The target was a viral A-type inclusion protein from Hymenobacteraceae, possibly a single domain of it: MVGLCACLGCDRGNTVKVEKAPEKTRIDLLKDEVMAKHDSAMAKYGELYIERKRLSQQADSVPESNAALKEKYGESILALIKADDAMMQWMRSYQAPDSLSEDAALQYLQKEKQEIEVIQQQIKTSLAKAKALNLPKK

The starting binder was an antibody Fv, with each chain numbered sequentially: VH: QVQLVQSGAEVKKPGASVKVSCKASGYTSTYYIMHWVRQAPGQGLEWIGKIDTEDDETHFNQKFEDRATLTVDRSTSTVYMELSSLRSEDTAVYYCAKTEYVYFKYWGQGTTVTVSS VL: DIQMTQSPSSLSASVGDRVTITCRTSGNILNFLAWYQQKPGKAPKLLIYNAFKLADAVPSRFSGSGSGTDYTLTISSLQPEDFATYYCQHVFVPPLTFGGGTKVEIK

This is the structural model for those sequences.
């Protein structure tokens, strides 16, 4: 089994001279896309923590008589926690697929891209919900 | 490898605007987060703001929020930072920086902006 | 906004010395901290990310430690090429502020 293009005119001989410009593979392109989605999602991670803290503190001030507002605070806090957990779990499980075959690596990366896109949307949605919640003035 | 190449030095008068470009190469995705950082002569690093090129979302240091604008040309992988109403204290080296795992791994060479009468 | 207090502002040390630089934050940044090295006329270079992880091609004499609000950069055996200014930075929540810097001069 030949691990390089020795059986064609592509080695150092003068039989075939084809100069190939450096190109990224489909795997490299998809790895870059996954990491771009990761960075976009993670750029908002600190906001998840800050908004959870803010809502927890404000929730302590909601009167027991306003059960609807208490429920909105609880739902938003839970959504922030779920987004945090999803992001951290993705980060713990993701590995660059350097040891997989080409087809397996592409399939893996497409799956991971879809997962990080869902997480990115979950982070955006939970933050928007949190930022819409504030105590009434006075 | 990822490289960030910035536009050349600028000399401006107070009250003018400056627009600095930062072209990314060696990274094939059109989506990334670009940060801008400046350093006045003999001073430390000061974060100006960032743009997420996926949705054009920006955040600015409050100090610059009413004077700074970040835009992107995705077709050329170039981010632009514009700072208006320049003052002498805006004299600095301006850097672009691209993240990897949210940390500023790749830096441009810097663009010197001099504001003087 | 999270404030970054870096100390000392400058120090002088000899080749072979152990150097320690500290960075204290006004709020918990959950290890979203970086250390940078900057030489005169050059852009900053990432040394440490996530408080303790070495960036690519950074010598093992550099290390980061700490958590919460207190972080440390250590150079275990100072080399002539380590003459530079060092900055901490948090990347937790905007604004992504830097420490004031520590200038390391070699005696």
């Amino acid at each position: 089994m030949v691990g390089l293009c020795a059986c064609l005119g592509c080695d150092r001989g003068n039989t075939v001279k084809v100069e190939k410009a450096p190109e990224k593979t489909r795997i490299d392109l998809l790895k870059d896309e996954v990491m771009a989605k990761h960075d976009s999602a993670m750029a908002k991670y600190g906001e998840l923590y800050i908004e959870r803290k803010r809502l927890s503190q404000q929730a302590d001030s909601v009167p027991e008589s306003n059960a609807a507002l208490k429920e909105k605070y609880g739902e938003s806090i839970l959504a922030l926690i779920k987004a945090d957990d999803a992001m951290m779990q993705w980060m713990r499980s993701y590995q660059a697929p350097d040891s997989l075959s080409e087809d397996a690596a592409l399939q893996y990366l497409q799956k991971e891209k879809q997962e990080i896109e869902v997480i990115q949307q979950q982070i955006k949605t939970s933050l928007a919900k949190a930022k819409a919640l504030n105590l009434p003035k006075k | 490898q990822v490289q960030l190449v910035q536009s050349g030095a600028e000399v401006k008068k107070p009250g003018a605007s400056v627009k600095v470009s930062c072209k990314a190469s060696g990274y094939t995705s059109t989506y990334y987060i670009m940060h801008w950082v400046r350093q006045a002569p003999g001073q430390g690093l000061e974060w100006i703001g960032k743009i997420d090129t996926e949705d054009d979302e920006t955040h600015f240091n409050q100090k610059f929020e009413d004077r700074a604008t970040l835009t992107v040309d995705r077709s050329t992988s170039t981010v632009y930072m514009e700072l208006s109403s320049l003052r002498s204290e805006d004299t600095a080296v301006y850097y672009c920086a691209k993240t990897e795992y949210v940390y500023f791994k790749y830096w441009g060479q810097g663009t010197t902006v001099t504001v003087s009468s | 906004d999270i404030q970054m207090t870096q100390s000392p502002s400058s120090l002088s040390a000899s080749v072979g010395d152990r150097v320690t630089i500290t960075c204290r934050t006004s709020g918990n940044i959950l290890n979203f901290l970086a250390w940078y090295q900057q030489k005169p006329g050059k852009a900053p270079k990432l040394l440490i990310y996530n408080a303790f992880k070495l960036a690519d091609a950074v010598p093992s004499r550099f290390s980061g430690s700490g958590s919460g609000t207190d972080y440390t950069l250590t150079i275990s055996s100072l080399q002539p090429e380590d003459f530079a200014t060092y900055y901490c930075q948090h990347v937790f929540v905007p604004p992504l502020t830097f420490g004031g810097g520590t200038k390391v001069e070699i005696k």

The site lay mainly along a helical stretch of the target from D28 to I50, with Q120 and K124 alongside. The heavy-chain loops covered a largely charged region that included target D32, K37, D39 and K44. The light-chain loops rested on a more hydrophobic patch formed by target M42, Y45, G46, Y49 and I50.

Each candidate was built on the best design so far, the incumbent, and compared with it. All structures, and all judgments of whether binding rose, fell or held, were computed rather than measured.

## Candidate 1: heavy-chain F104L

Heavy-chain F104L was predicted to bind more strongly than the starting design. Neither phenylalanine nor leucine at this CDR-H3 position made a steady contact with the target, so the contacts did not explain the gain. The smaller side chain may have helped the loop settle. F104L was carried forward.

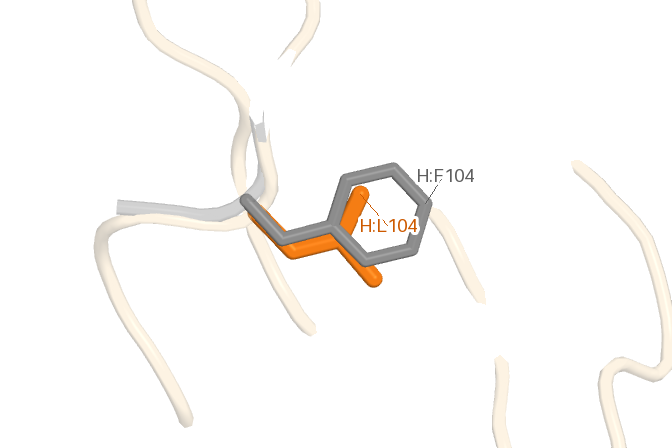
Heavy-chain F104L, with the old side chain in gray and the new one in orange; target residues, blue in these close-ups, are too distant to appear here. These views use one predicted model apiece and draw its polar contacts as dashes; the description keeps to bonds found in a majority of the models.

## Candidate 2: heavy-chain V102K

The heavy-chain V102K variant was modelled as a worse binder than the incumbent. Valine, in CDR-H3, had packed against target D39, M42 and A43 while its backbone hydrogen-bonded to D39. Lysine still touched M42 and formed a hydrogen bond to that residue's backbone, but lost the contacts with D39 and A43.

A positive charge near an aspartate can look attractive, yet no salt bridge appeared. The position seemed better suited to a compact side chain that let the backbone reach D39. Valine stayed.

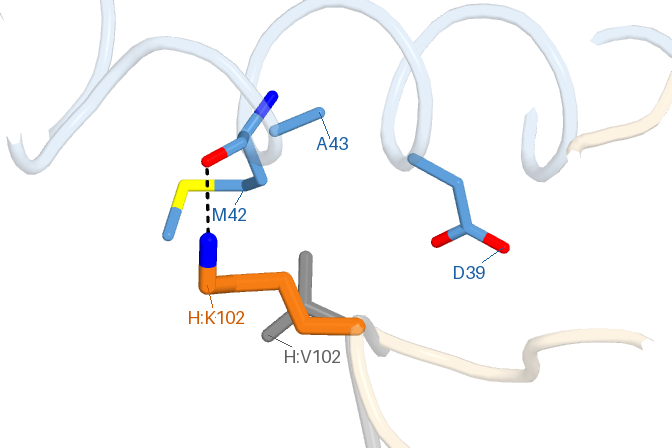
Heavy-chain V102K beside target D39, M42 and A43.

## Candidate 3: light-chain F92L

The light-chain F92L variant was expected to lose affinity. In CDR-L3, phenylalanine had covered target G46, Y49 and I50, with a backbone-to-backbone hydrogen bond to G46. Leucine kept only the packing on G46, and heavy-chain Y27 also lost its packing on target D32.

Glycine leaves an open patch on a helix that a flat ring can cover while reaching the neighboring side chains. Leucine was probably too small to do both, and it was dropped.

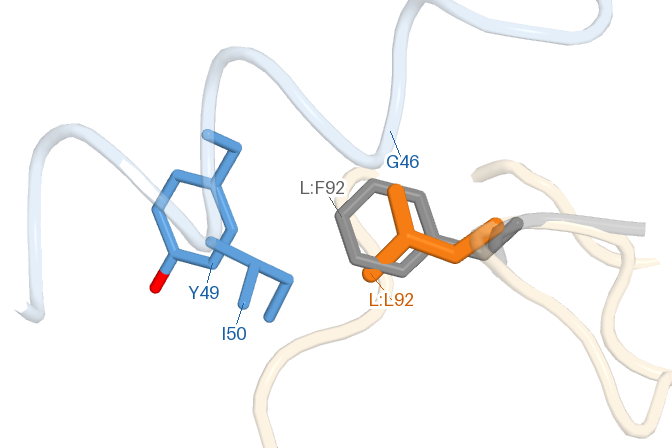
Light-chain F92L with target G46, Y49 and I50.

## Candidate 4: heavy-chain E100Q

With heavy-chain E100Q introduced, the computed verdict was no change in binding. Both glutamate and glutamine at this CDR-H3 position only grazed target D39. Removing a negative charge near an aspartate might have relieved repulsion, but the contact was apparently too marginal to matter. The incumbent kept E100.

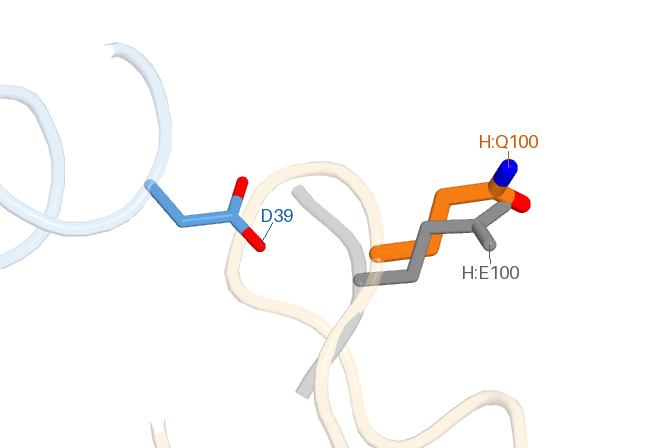
Heavy-chain E100Q near target D39.

## Candidate 5: heavy-chain E100K and light-chain L30E

The variant combining heavy-chain E100K and light-chain L30E was predicted to bind less tightly than the incumbent. The lysine, like the glutamate before it, hardly met target D39. In CDR-L1, leucine had packed against target Y49, whereas glutamate found no steady partner.

Elsewhere, heavy-chain Y27 and S29 lost their packing on target D32, and light-chain F92 lost target I50. Heavy-chain E54 gained a hydrogen bond to target S40, but heavy-chain E57 came close to the like-charged target E47. Replacing a hydrophobic contact with a charge was a plausible cause of the decline, though the two changes could not be separated. Neither was kept.

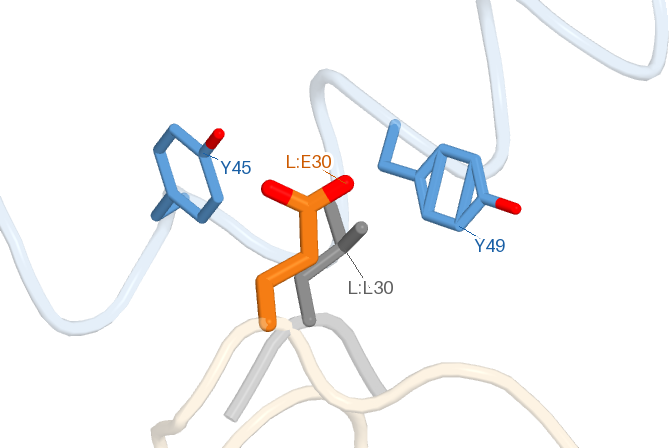
Light-chain L30E with target Y45 and Y49.

## Candidate 6: light-chain F32Y

Under light-chain F32Y, predicted affinity went down. Both rings at this CDR-L1 position packed against target M42 and Y45, so the contacts offered no clear explanation. The added hydroxyl may have been costly to bury in a hydrophobic spot without a hydrogen-bond partner. Phenylalanine remained.

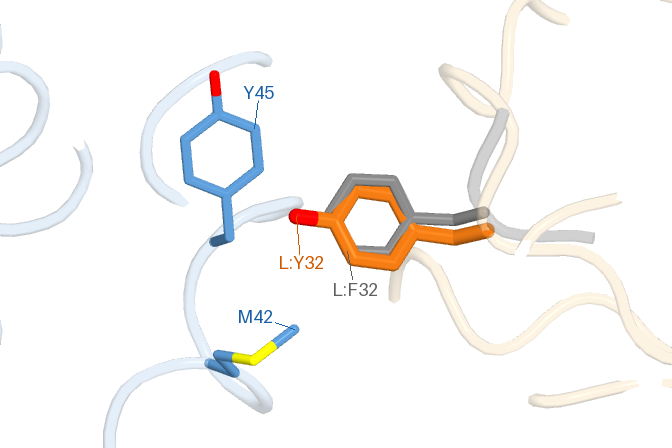
Light-chain F32Y against target M42 and Y45.

## Candidate 7: heavy-chain D55K and light-chain L30Y

Heavy-chain D55K with light-chain L30Y was computed to bind far more weakly than the incumbent. The variant could not be placed reliably on the target, so its new contacts were unknown.

In the incumbent, D55 in CDR-H2 formed a salt bridge with target K124, and L30 lay against target Y49. Reversing the charge could have turned attraction into repulsion, and tyrosine could have crowded the space that leucine filled. Either or both may have been responsible, and the pair was discarded.

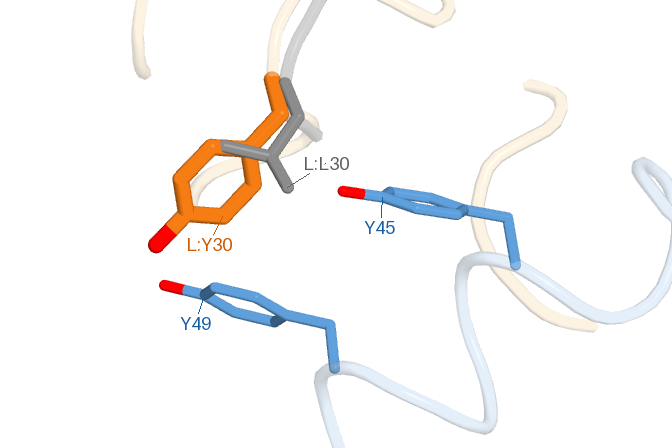
Light-chain L30Y, laid onto the incumbent's pose, with target Y45 and Y49.

## Candidate 8: heavy-chain E54V

The heavy-chain E54V variant was modelled as a better binder than the incumbent. Glutamate, in CDR-H2, had made a salt bridge with target K37 and a hydrogen bond to Q120. Valine gave up both and instead packed against target A36, K37 and S40. Neighboring heavy-chain D55 switched its salt bridge from target K124 to K44.

Exposed salt bridges often contribute little because water competes for both partners. Fitting a small hydrophobic group against the helix was probably worth more here. E54V joined F104L in the incumbent.

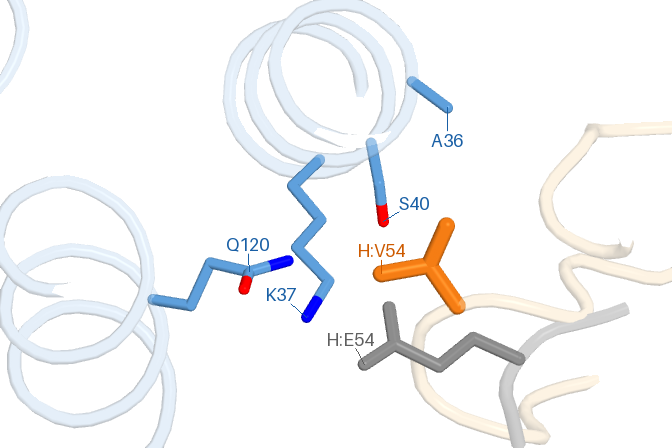
Heavy-chain E54V among target A36, K37, S40 and Q120.

## Candidate 9: heavy-chain T99E and Y101W

The variant carrying heavy-chain T99E and Y101W, both in CDR-H3, was expected to gain affinity. In the incumbent, Y101 packed against target H38 and M42. Tryptophan lay against M35, H38 and Y94 and preserved the backbone hydrogen bond to D39. T99 had no steady contact at this stage, and its replacement put a negative charge close to target D39, normally an unfavorable arrangement.

Heavy-chain Y27 gained a hydrogen bond to the backbone of target D32, and heavy-chain I33 gained packing on D39. Heavy-chain D55 returned from target K44 to K124, while heavy-chain V102 lost target A43. The broader tryptophan ring offered a plausible explanation for the gain, but neither change was tested alone. Both were carried forward.

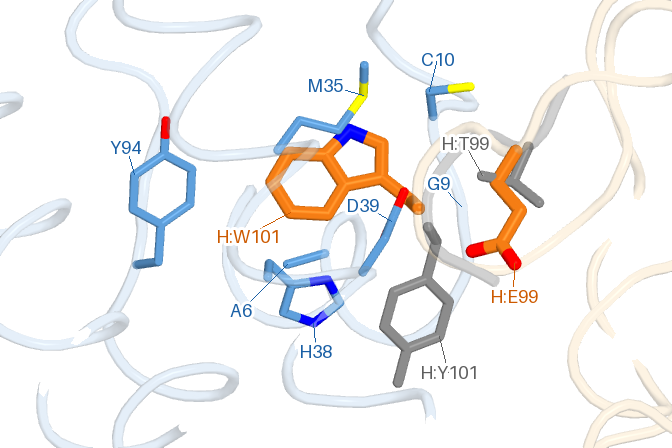
Heavy-chain Y101W and T99E, with the old binder laid onto the new pose, near target M35, H38, D39 and Y94 as well as A6, G9 and C10.

## Candidate 10: light-chain K53M

When light-chain K53M was introduced, the prediction was essentially unchanged binding. Neither residue at this CDR-L2 position engaged the target steadily, so exchanging a charge for a hydrophobic side chain apparently had little to act on. Lysine was retained.

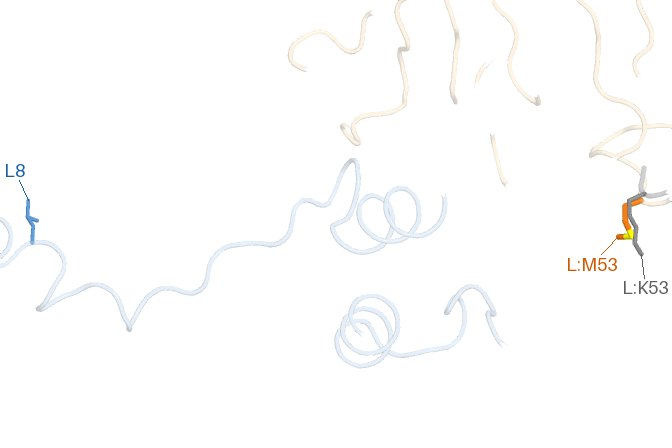
Light-chain K53M near target L8.

## Candidate 11: light-chain L30M

The light-chain L30M variant was computed to bind about as tightly as the incumbent. Methionine packed against target Y49 just as leucine had, suggesting that either medium-sized hydrophobic side chain could serve. With no advantage to the change, leucine stayed.

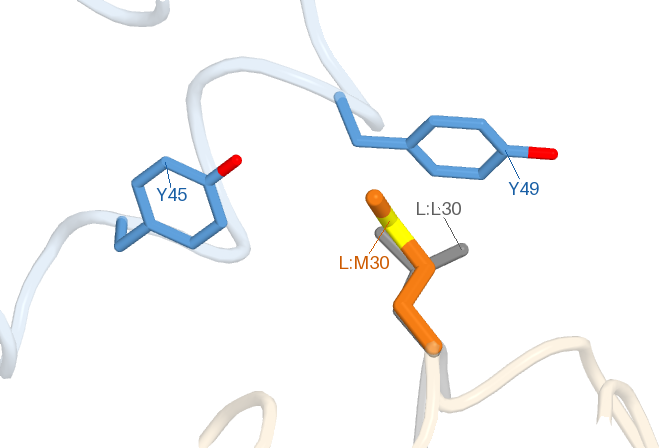
Light-chain L30M beside target Y45 and Y49.

## Candidate 12: heavy-chain E57Y and E99R

Under heavy-chain E57Y and E99R together, predicted affinity fell sharply. No trustworthy model of the complex emerged. In the incumbent, E57 in CDR-H2 formed salt bridges with target K44 and K124, which tyrosine could not reproduce.

Arginine at heavy-chain position 99 might have complemented target D39, but its bulk might also have disturbed CDR-H3. The pairing left the cause unresolved, and neither change was adopted.

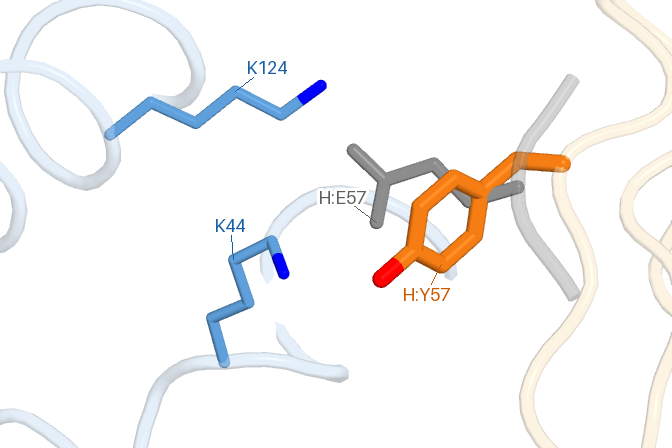
Heavy-chain E57Y, laid onto the incumbent's pose, with target K44 and K124.

## Candidate 13: light-chain V93I

Light-chain V93I and the incumbent were equivalent in predicted binding. Valine, in CDR-L3, had packed against target G46, E47 and I50. Isoleucine kept the last two but no longer touched G46. The extra carbon seemed to add no useful packing, and valine was kept.

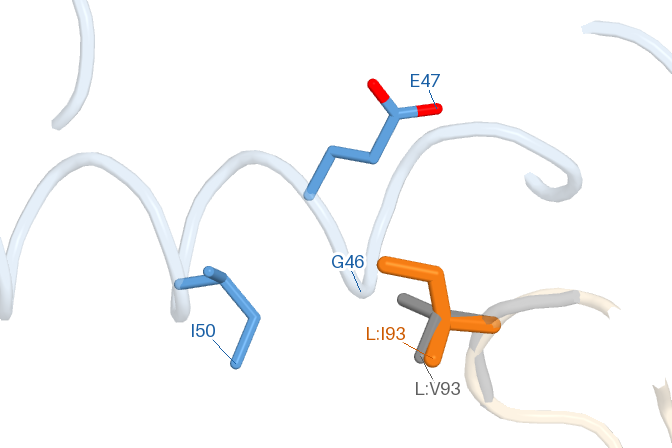
Light-chain V93I with target G46, E47 and I50.

## Candidate 14: heavy-chain T28S

The heavy-chain T28S variant was modelled as about as good a binder as the incumbent. Threonine, in CDR-H1, had only brushed target D28, L29 and D32. Serine packed against target K24 and L29, and its backbone hydrogen-bonded to D32.

Heavy-chain S29 also gained packing on target E33, while light-chain N28 lost its contact with target Y49. These shifts at the edges of the interface brought no clear net benefit, so threonine remained.

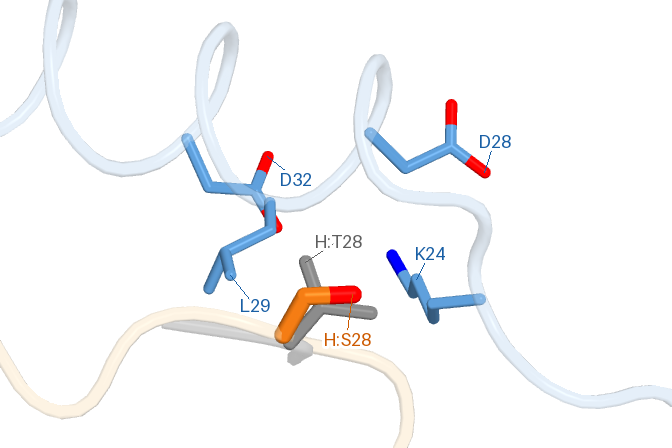
Heavy-chain T28S near target K24, D28, L29 and D32.

## Candidate 15: light-chain Y49R

The light-chain Y49R variant was expected to keep the incumbent's affinity. This framework position had no steady target contact with either side chain, which probably explained why such a large chemical change mattered so little. It was not carried forward.

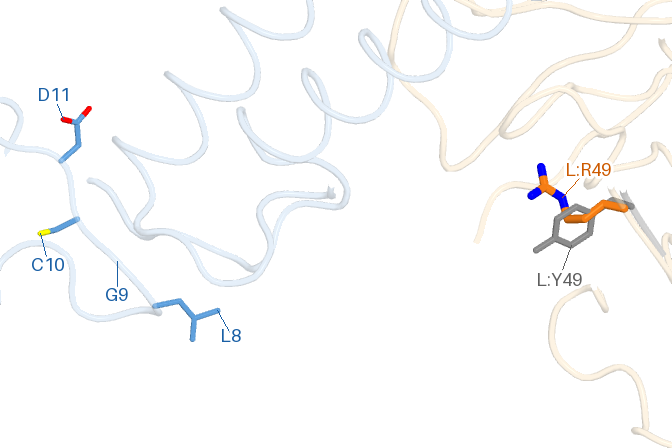
Light-chain Y49R near target L8, G9, C10 and D11.

## Candidate 16: heavy-chain V54E and W101Y

When heavy-chain V54E and W101Y restored two starting residues, the computed verdict was a large impairment. Glutamate recovered its salt bridge with target K37 and its hydrogen bond to Q120, at the cost of valine's packing on A36, K37 and S40. Tyrosine kept target M35 and the backbone hydrogen bond to D39, but lost H38 and Y94.

The binder also shifted on the target, with heavy-chain Y27 losing its hold on D32 and heavy-chain I33 leaving D39. The result supported V54 and W101 as a pair, without showing how much each contributed. Both stayed in the incumbent.

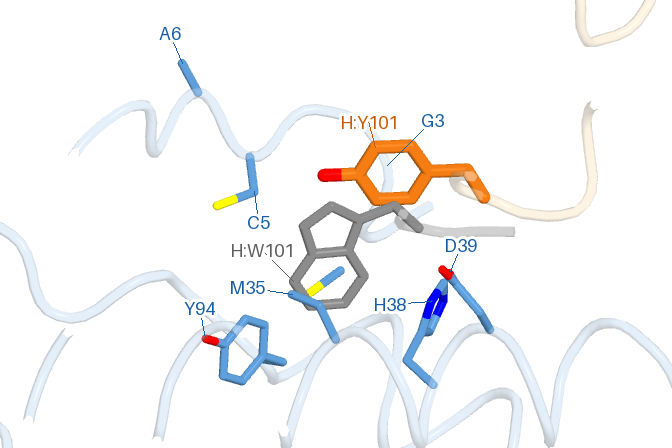
Heavy-chain W101Y with target M35, H38, D39 and Y94, along with G3, C5 and A6.

## Candidate 17: light-chain D56K

The light-chain D56K variant was predicted to bind about as tightly as the incumbent. Neither side chain at this CDR-L2 position held a steady target contact, so the charge reversal apparently went unfelt. Aspartate was retained.

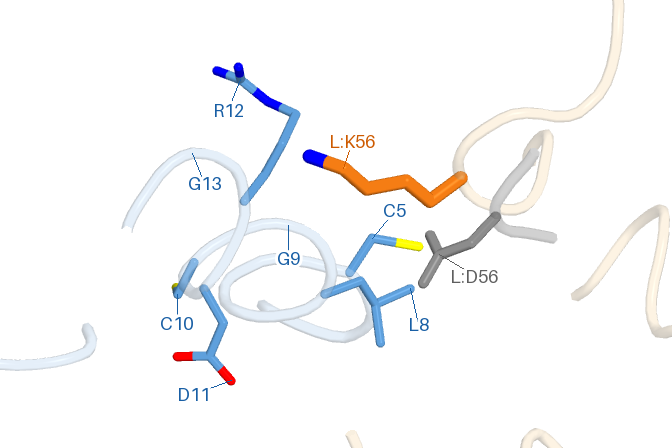
Light-chain D56K near target C5 and the stretch from L8 to G13.

## The resulting design

The best design overall was candidate 9: VH: QVQLVQSGAEVKKPGASVKVSCKASGYTSTYYIMHWVRQAPGQGLEWIGKIDTVDDETHFNQKFEDRATLTVDRSTSTVYMELSSLRSEDTAVYYCAKEEWVYLKYWGQGTTVTVSS VL: DIQMTQSPSSLSASVGDRVTITCRTSGNILNFLAWYQQKPGKAPKLLIYNAFKLADAVPSRFSGSGSGTDYTLTISSLQPEDFATYYCQHVFVPPLTFGGGTKVEIK

It carried heavy-chain E54V, T99E, Y101W and F104L, with the light chain unchanged. It was predicted to bind far better than the starting design, and its interface was modelled with confidence.

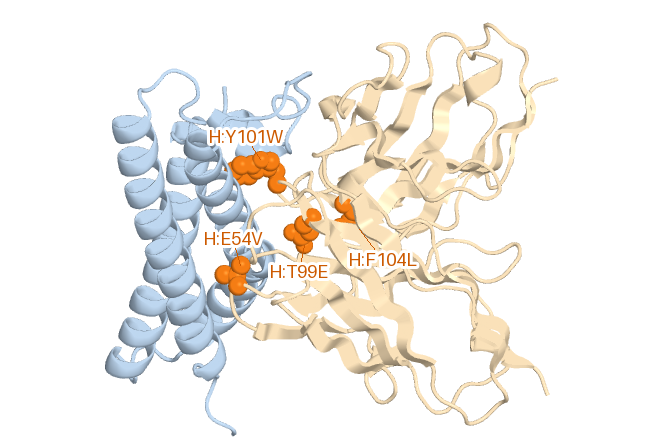
The whole final complex, with the target in pale blue, the binder in pale orange and the side chains that differ from the start as orange spheres.

## What the predictions favored against this target

The predictions favored close packing along the target helix. In the heavy chain, that meant a small hydrophobic residue at position 54 against target A36, K37 and S40, and a compact valine at 102 against M42. Tryptophan at 101 spanned target M35, H38 and Y94, though it was only tested alongside other changes. The backbones of heavy-chain 101 and 102 hydrogen-bonded to target D39, while heavy-chain Y27 held target D32. Leucine was preferred to phenylalanine at heavy-chain 104, for reasons the contacts did not reveal.

In the light chain, the predictions favored phenylalanine at 32, against target M42 and Y45, and at 92, across G46, Y49 and I50. Leucine or methionine served at light-chain 30, and valine or isoleucine at 93. Acidic residues at heavy-chain 55 and 57 complemented target K124 and K44 and appeared worth preserving, although the evidence came from paired changes. Heavy-chain E99 was tolerated near target D39 without any demonstrated benefit of its own.

The predictions argued against lysine at heavy-chain 102, leucine at light-chain 92 and an added hydroxyl at light-chain 32. More tentatively, they argued against a charged or bulky aromatic residue at light-chain 30. Changes at light-chain 49, 53 and 56, which lacked steady target contacts, offered no predicted gain.